# Side-chain replacements in a nanobody against a DUF35 protein

The target was a DUF35 domain-containing protein from Actinomycetes, or possibly one domain of it: MTTGVVPVAAYLALGDRPHLSGFRCANCDAVYLLRRSACSRCGGAEFGARVDLGDTGVVTAATVVHRAPPGVHTPFVSGVVALDGGGFVRTNLTGAVDDPVAAVGRRAVMRTRPIATDATGVQAIGYEFEVPEQS

The starting binder was a 116-residue nanobody: QLQLVESGGGLVQAGGSMRLSCAASGSTFYDLMGWHRQAPGKQRELVAAIDDGETDYDDSVKGRFTISRDNTKNTVYLQMNSLKVEDTAVYYCARISEVGLTAAYWGQGTQVTVSS

Computed backbone of the complex, before any changes:
Amino acid sequence: MTTGVVPVAAYLALGDRPHLSGFRCANCDAVYLLRRSACSRCGGAEFGARVDLGDTGVVTAATVVHRAPPGVHTPFVSGVVALDGGGFVRTNLTGAVDDPVAAVGRRAVMRTRPIATDATGVQAIGYEFEVPEQS
Amino acid sequence: QLQLVESGGGLVQAGGSMRLSCAASGSTFYDLMGWHRQAPGKQRELVAAIDDGETDYDDSVKGRFTISRDNTKNTVYLQMNSLKVEDTAVYYCARISEVGLTAAYWGQGTQVTVSS
């Protein structure tokens, strides 16, 4: 029996070097993790091929989440990372995030992990961003 | 408990159309929703995804498949047009909690068979 993996999102690329990917508007360079029919910034309709947005960035927002659907442990820190390759991603934040306000402006690095397994043994692979400890 | 119920699969002639539905037991407004498929002997692949009005598709289905969401019914749809024999697979609805991406829910799957 072959056990498979699948990314949880179209913009999560798996392989030897996991990373996030997306589309850059050809007219104004706005970046989107999912394809759009038109750019929400400029109205242009031309996007290039999906491009690598990297696996690192800067935390732009962070908050503690106290309530979540069944199966999700609380509390945890949720935030937004501005990716080095462009675009913004909502993500869990781990590591040095005990004070979410202080985490804003810090750099963060993506890591992947299995988050679910279906009845056939296929794993959904998710991502989170870690803020390294200072030292 | 959150539940996902797929419906709409079955047998269809090549060139035909079919719409799959995925009803959720709770609000999907904050969730990344998607459709995956798995043909016999193949790895499961992401077919389409929707997140807050943004959509993306596997290259093999672009222009033929459309994902949509009705938040008043907590239902996600996959409209499949110009079906090919290669689209034959079990189609699974997936719900990923946007908050934390730490929980995923799968439906039981619905078989789509495209005959030549």

Every structure here, and the effect of every replacement, was inferred by computation rather than measured. Residues are numbered sequentially along each chain, not by an antibody scheme.

The site mixed positive charge with nonpolar surface. The nanobody's CDR2 loop faced target Leu34, Arg35, Arg36 and Arg50. Its CDR3 loop crossed hydrophobic target residues, including Val8, Phe76 and Ile115, along with polar Arg90 and Asn92. Its framework met target Val6 and Asp118. Each variant was compared with its parent, the best design up to that point.

## CDR2 and CDR3 beside the target's arginines

The first variant combined Leu32Ile, Asp56Tyr and Leu101Lys. Binder Leu32 had touched target Ala9, and Leu101 target Tyr127. Binder Asp56 had rested against target Ala10, Phe23 and Leu34 and formed a salt bridge with Arg50. Against the parent, predicted binding was judged worse. The variant could not be placed reliably, so its contacts were unknown, but removing an acid beside an arginine was a plausible cost.

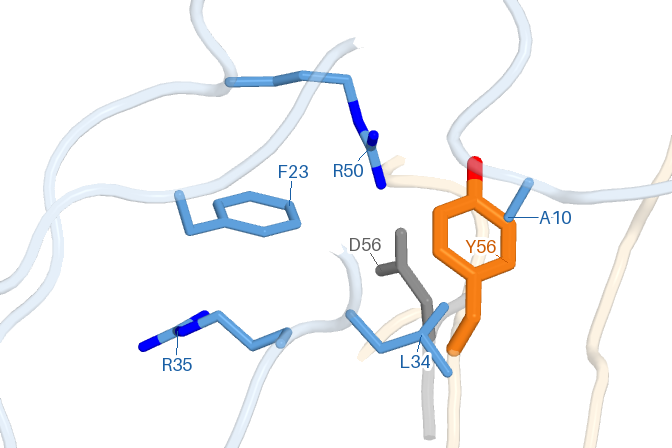
Asp56Tyr, with the old side chain gray, the new one orange, and target residues including Leu34 and Arg50 blue. In every panel, a dashed line is a polar contact in that particular model; the text follows the consensus of the predictions, so the two can differ.

Next came Thr55Ala, Asp56Ala and Ile96Leu. Beside the salt-bridging Asp56, binder Thr55 had shared a backbone hydrogen bond with target Arg35, while Ile96 in CDR3 had touched target Val8. Of the two designs, the better predicted binder was the parent. No dependable arrangement emerged, though alanine could not have kept the charge pair with target Arg50.

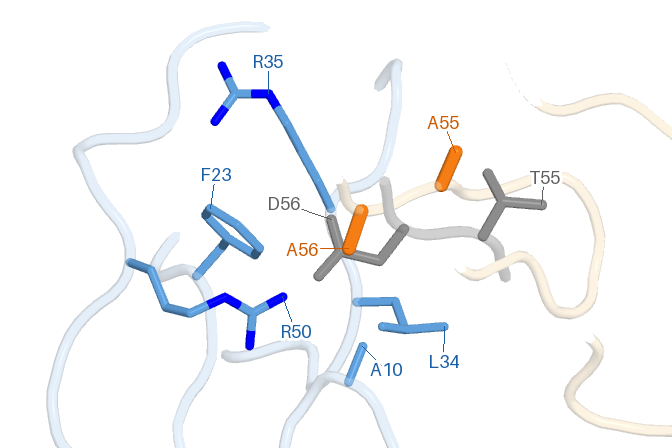
Asp56Ala and Thr55Ala near target Leu34, Arg35 and Arg50.

Asp51Pro, Glu98Asp and Gly100Arg altered binder residues that had, respectively, grazed target Leu34, paired with Arg90 and made a backbone hydrogen bond to Asn92. All told, this variant was predicted to bind more weakly. Its placement was uncertain. Proline's restricted backbone, a shorter acid or added positive charge near a basic surface could each have contributed.

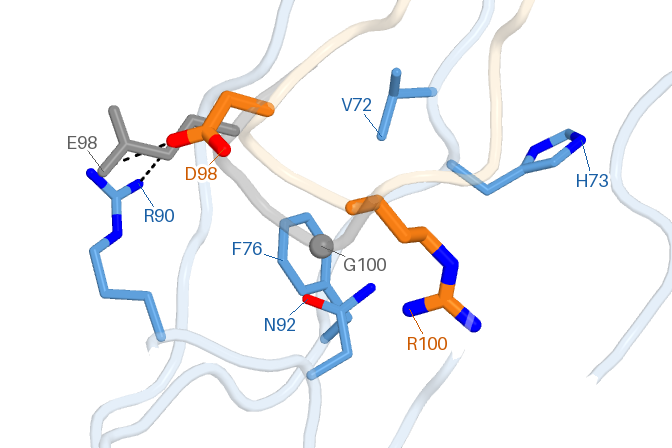
Gly100Arg and Glu98Asp near target Phe76, Arg90 and Asn92.

## CDR3 near target Pro69, Phe76 and Asn92

Ser97Asp, Val99Leu and Ala104Ser all lay in CDR3, where the old residues had brushed target Pro69, leaned on Phe76 and touched Ile115, in that order. The takeaway was that predicted binding deteriorated. The modelled complex was too doubtful to interpret, although placing more polar groups beside nonpolar surface is generally costly.

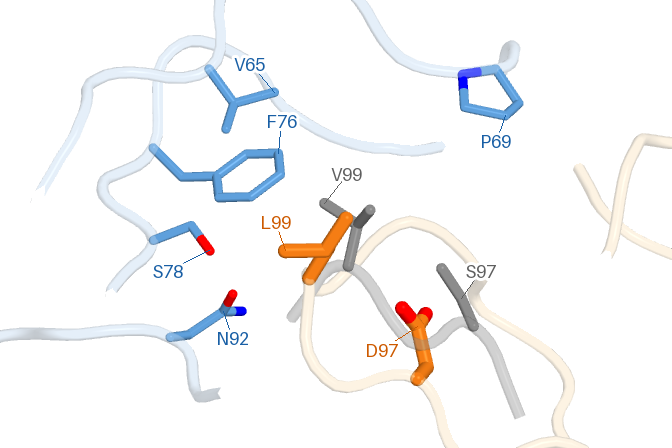
Val99Leu and Ser97Asp near target Pro69 and Phe76.

Gly100Thr and Thr102Asn replaced the glycine bonded to target Asn92 and a threonine lying against target Arg113. Compared with the parent, computed binding was judged about equivalent, and the parent was kept. The variant had no trustworthy placement, but the tie hinted that position 100 did not strictly require glycine.

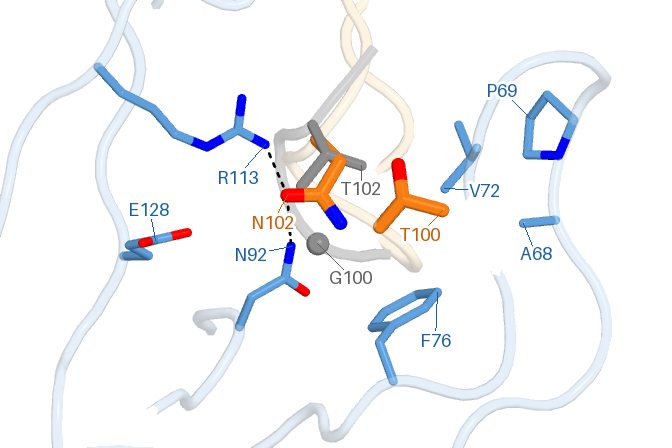
Thr102Asn and Gly100Thr near target Val72, Asn92 and Arg113.

## The CDR2 acids and the CDR3 surface

Glu54Asp and Asp56Glu changed the lengths of two acids, alongside Val99Leu. Binder Glu54 had touched target Leu34 and formed a salt bridge with Arg36. Binder Asp56 had paired with target Arg50, and Val99 had met target Phe76. Neither design emerged as the better predicted binder, so the parent stayed.

Both salt bridges survived, and binder Glu56 added a hydrogen bond to the backbone of target Arg35. Binder Leu99 lay against target Pro69 instead of Phe76, and Gly100 lost its bond to target Asn92. The arginine patch seemed to accept either length of acid, though gains and losses may have cancelled.

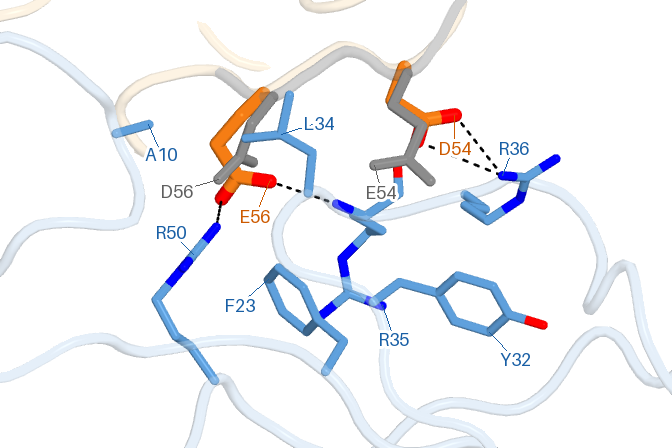
Asp56Glu and Glu54Asp near target Arg35, Arg36 and Arg50.

Another variant carried Glu54Tyr, Gly100Met and Tyr105Glu. The old residues had supplied the salt bridge to target Arg36, the bond to Asn92 and a hydrogen bond to the backbone of Pro70. Overall, it was expected to bind more weakly. Without a reliable structure, the contacts could not explain why.

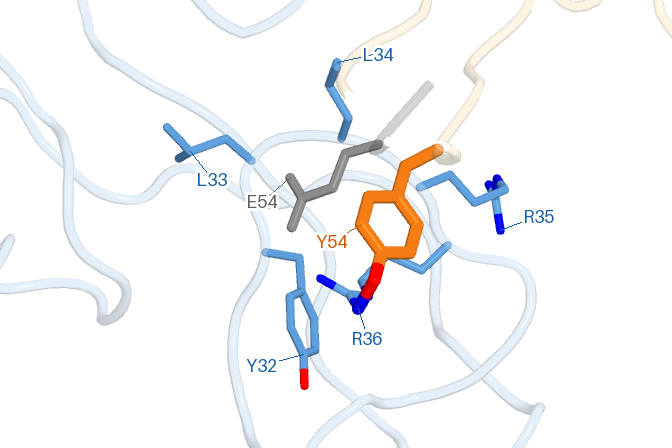
Glu54Tyr near target Leu34, Arg35 and Arg36.

Asp56Thr and Val99Leu changed the binder's partners for target Arg50 and Phe76. Here, predicted binding declined, and the variant's position was unresolved. Val99Leu had already appeared in a tie that kept an acid at position 56, so the missing charge was the likelier cause.

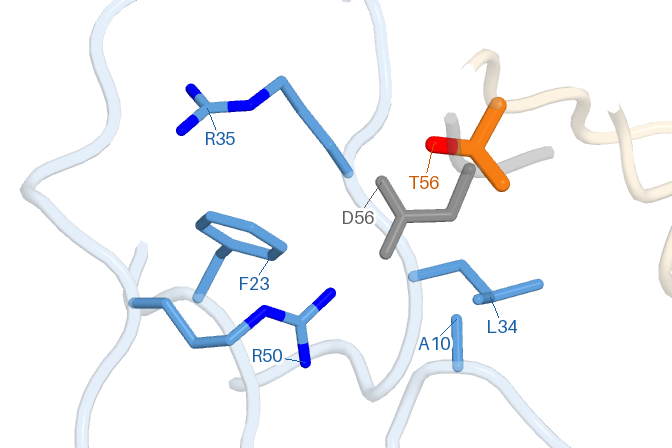
Asp56Thr near target Phe23, Leu34 and Arg50.

Asp56Tyr was then paired with Gly100Val, at the positions that had engaged target Arg50 and Asn92. Set against the parent, its modelled binding was judged worse. New contacts could not be assigned. Every variant lacking an acid at position 56 had fallen behind, suggesting that the charge mattered, although none had changed that residue alone.

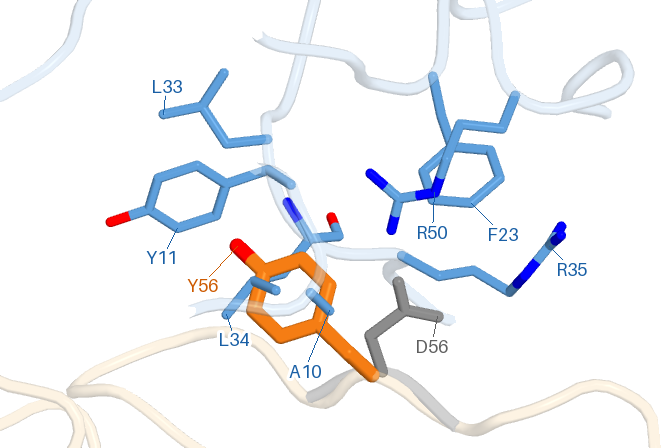
Asp56Tyr, with the variant laid onto the parent's pose, near target Leu34, Arg35 and Arg50.

## CDR3 between target Val8 and Tyr127

Ile96Met and Tyr105Met replaced the residue touching target Val8 and the one bonded to the backbone of target Pro70. Of parent and variant, neither was the clearly better predicted binder, and the parent remained. Binder Met96 still met target Val8, Met105 found no lasting partner, and Leu101 lost contact with target Tyr127. The tyrosine's hydrogen bond appeared dispensable in this combination.

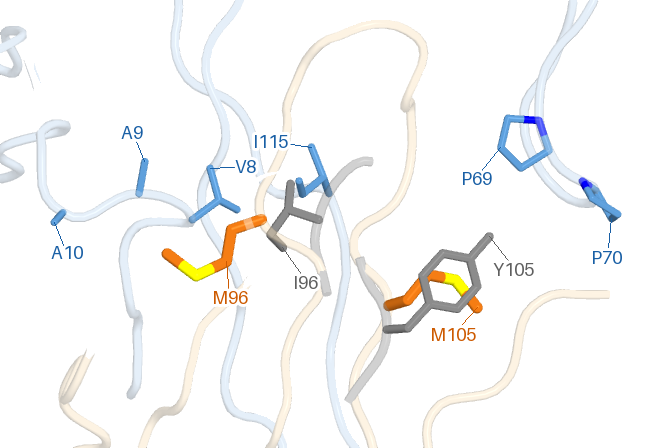
Ile96Met and Tyr105Met near target Val8, Pro70 and Ile115.

Thr55Gln and Leu101Lys changed the backbone partner of target Arg35 and the leucine resting on target Tyr127. All told, the variant was predicted to bind about as well as the parent, which was retained. Its geometry was uncertain, but the tie suggested that Leu101Lys had not been the first variant's main problem.

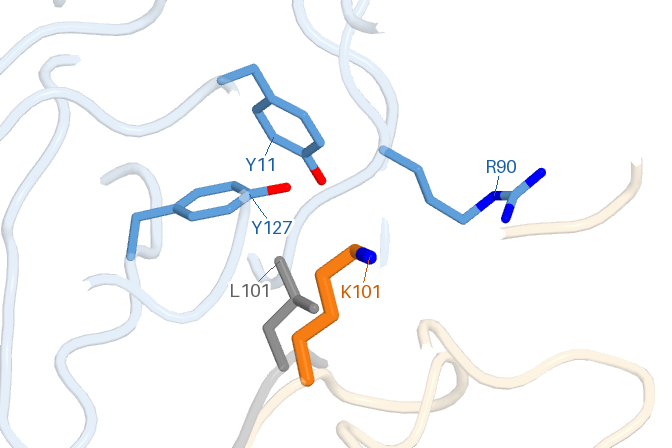
Leu101Lys near target Tyr11, Arg90 and Tyr127.

Gly100Tyr and Ala104Phe put aromatic rings on two small residues, one bonded through its backbone to target Asn92, the other touching target Ile115. The takeaway was that predicted binding improved greatly, and this variant became the parent.

Binder Tyr100 kept the backbone bond and spread across target Ala68, Pro69, Val72 and Phe76. Binder Phe104 reached target Val8, Ile115, Ala116 and Ala124. Covering these nonpolar patches probably outweighed two losses, the Glu98 salt bridge to target Arg90 and the Leu101 contact with target Tyr127. Neither ring was tested alone, so the credit belonged to the pair.

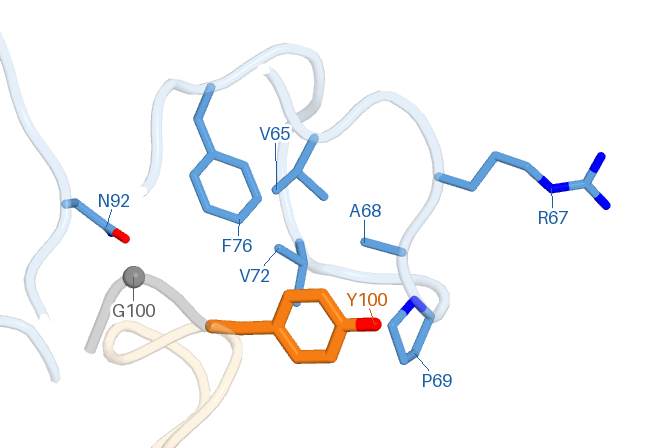
Gly100Tyr near target Ala68, Pro69, Val72 and Phe76.

## The loops around target Leu34, Arg90 and Ile115

Gly53Asp, Glu54Val and Ile96Phe were made on this new parent. Binder Gly53 had lacked a consistent contact, Glu54 had touched target Leu34 and paired with Arg36, and Ile96 had met target Val8. Predicted binding was judged better than the parent's, and all three replacements were carried forward.

Binder Asp53 also lacked a stable partner. Binder Val54 gave up the salt bridge but still touched target Leu34 and Arg36, while Phe96 spanned target Val8 and Ile115. Elsewhere, Glu98 gained a hydrogen bond to target Tyr11, Leu101 met target Asn92, and Asp56 left target Phe23. Broader hydrophobic packing may have helped, though no replacement was isolated.

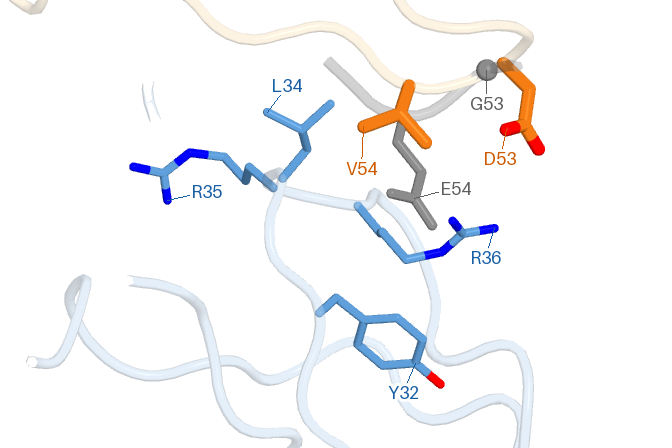
Glu54Val and Gly53Asp near target Leu34 and Arg36.

Val54Trp, Glu98Tyr and Leu101Trp followed. Binder Val54 had rested on target Leu34 and Arg36, Glu98 had bonded to target Tyr11, and Leu101 had touched target Thr91 and Asn92. Of the two designs, the parent was the better predicted binder.

Both tryptophans gained neighbors and hydrogen bonds, Trp54 to the backbone of target Arg35 and Trp101 to that of target Arg90. However, binder Tyr98 only skimmed the surface, and Tyr100 lost its bond to target Asn92. The added bulk may have displaced interactions worth more than those it created.

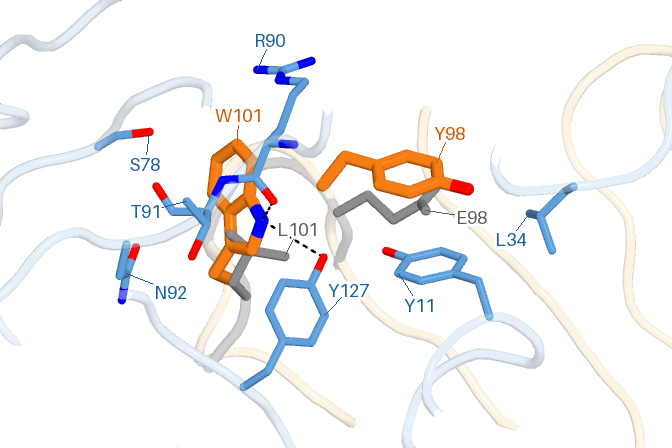
Leu101Trp and Glu98Tyr near target Tyr11, Arg90, Asn92 and Tyr127.

The next variant combined Leu32Ile, Ser97Leu and Thr102Asn. Binder Leu32 had touched target Ala9, Ser97 had no regular partner, and Thr102 had only brushed target Val72, Asn92, Arg113 and Ile115. All told, it was predicted to bind more strongly, and it became the parent.

Binder Ile32 held no persistent contact, but Leu97 settled against target Pro69. Binder Asn102 met target Ile115, Gly126 and Tyr127, hydrogen bonding to the backbone of the last. In CDR1, Phe29 reached target Ala68 and Pro69, and Tyr30 bonded to target Arg90. Meanwhile, Phe96 lost target Ile115, and Tyr100 lost its contact with target Phe76 and its bond to Asn92. The gain may have come from the loops resettling together. Leu32Ile and Thr102Asn had earlier appeared in a loss and a tie, so a combination's result need not hold for each member.

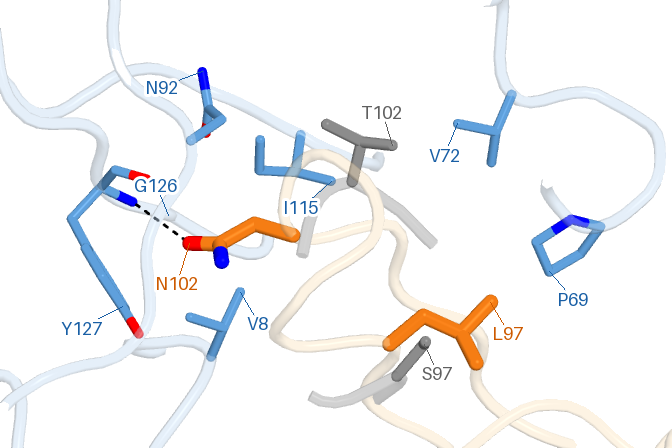
Thr102Asn and Ser97Leu near target Pro69, Ile115 and Tyr127.

Val54Asp, Phe96Thr and Glu98Ala came next. Binder Val54 had touched target Leu34 and Arg36, and Phe96 had covered target Val8 and Ala9. Binder Glu98 had bonded to target Tyr11 and, in this parent, again paired with Arg90. The takeaway was that predicted binding deteriorated sharply.

Binder Asp54 restored a salt bridge to target Arg36, and Thr96 touched target Val8 and bonded to its backbone. Binder Ala98 scarcely reached target Arg90, and the recent gains at Phe29 and Tyr30 vanished, although binder Ile32, Thr55 and Asp56 picked up contacts. Since Asp54 had been tolerated earlier, losing the ring at 96 or the acid at 98 was the likelier cause.

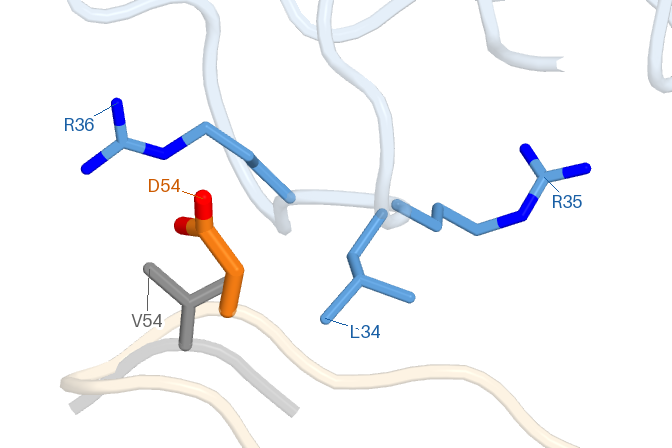
Val54Asp near target Leu34, Arg35 and Arg36.

## The whole interface

The best design carried Leu32Ile, Gly53Asp, Glu54Val, Ile96Phe, Ser97Leu, Gly100Tyr, Thr102Asn and Ala104Phe. Its interface was modelled with confidence, and its predicted binding was far better than the starting design's.

Its sequence was: QLQLVESGGGLVQAGGSMRLSCAASGSTFYDIMGWHRQAPGKQRELVAAIDDDVTDYDDSVKGRFTISRDNTKNTVYLQMNSLKVEDTAVYYCARFLEVYLNAFYWGQGTQVTVSS

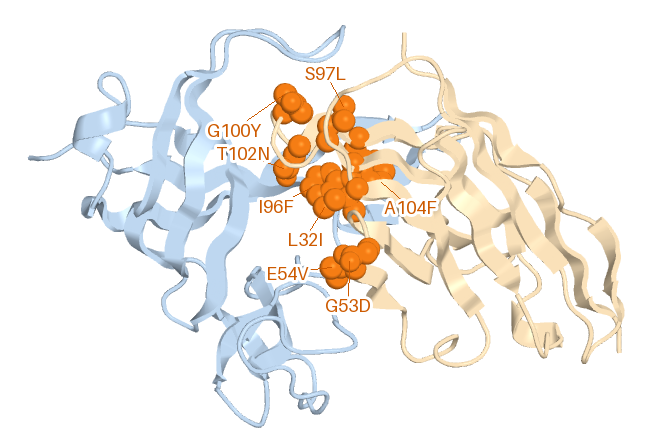
The final complex, with the target pale blue, the binder pale orange and side chains that differ from the start as orange spheres.

The predictions favored a CDR3 that covered the target's nonpolar patches. Aromatic rings at binder positions 96 and 104 flanked target Val8, while Tyr100 and Leu97 joined Phe29 of CDR1 around target Pro69. Asparagine at 102 offered a hydrogen bond to the backbone of target Tyr127. The unchanged framework residues His36, Arg44 and Trp106 supported the interface around target Val6 and Asp118.

They also favored an acid at binder position 56, facing target Arg35 and Arg50, and glutamate at 98, facing target Tyr11 and Arg90. Position 54 did not appear to need its charge, and valine served there. The changes to avoid were neutralizing position 56, replacing Glu98, putting small polar residues at 96 or 104, and loading 54, 98 and 101 with large rings at once. Because every variant combined replacements, these preferences remained inferences about groups of changes.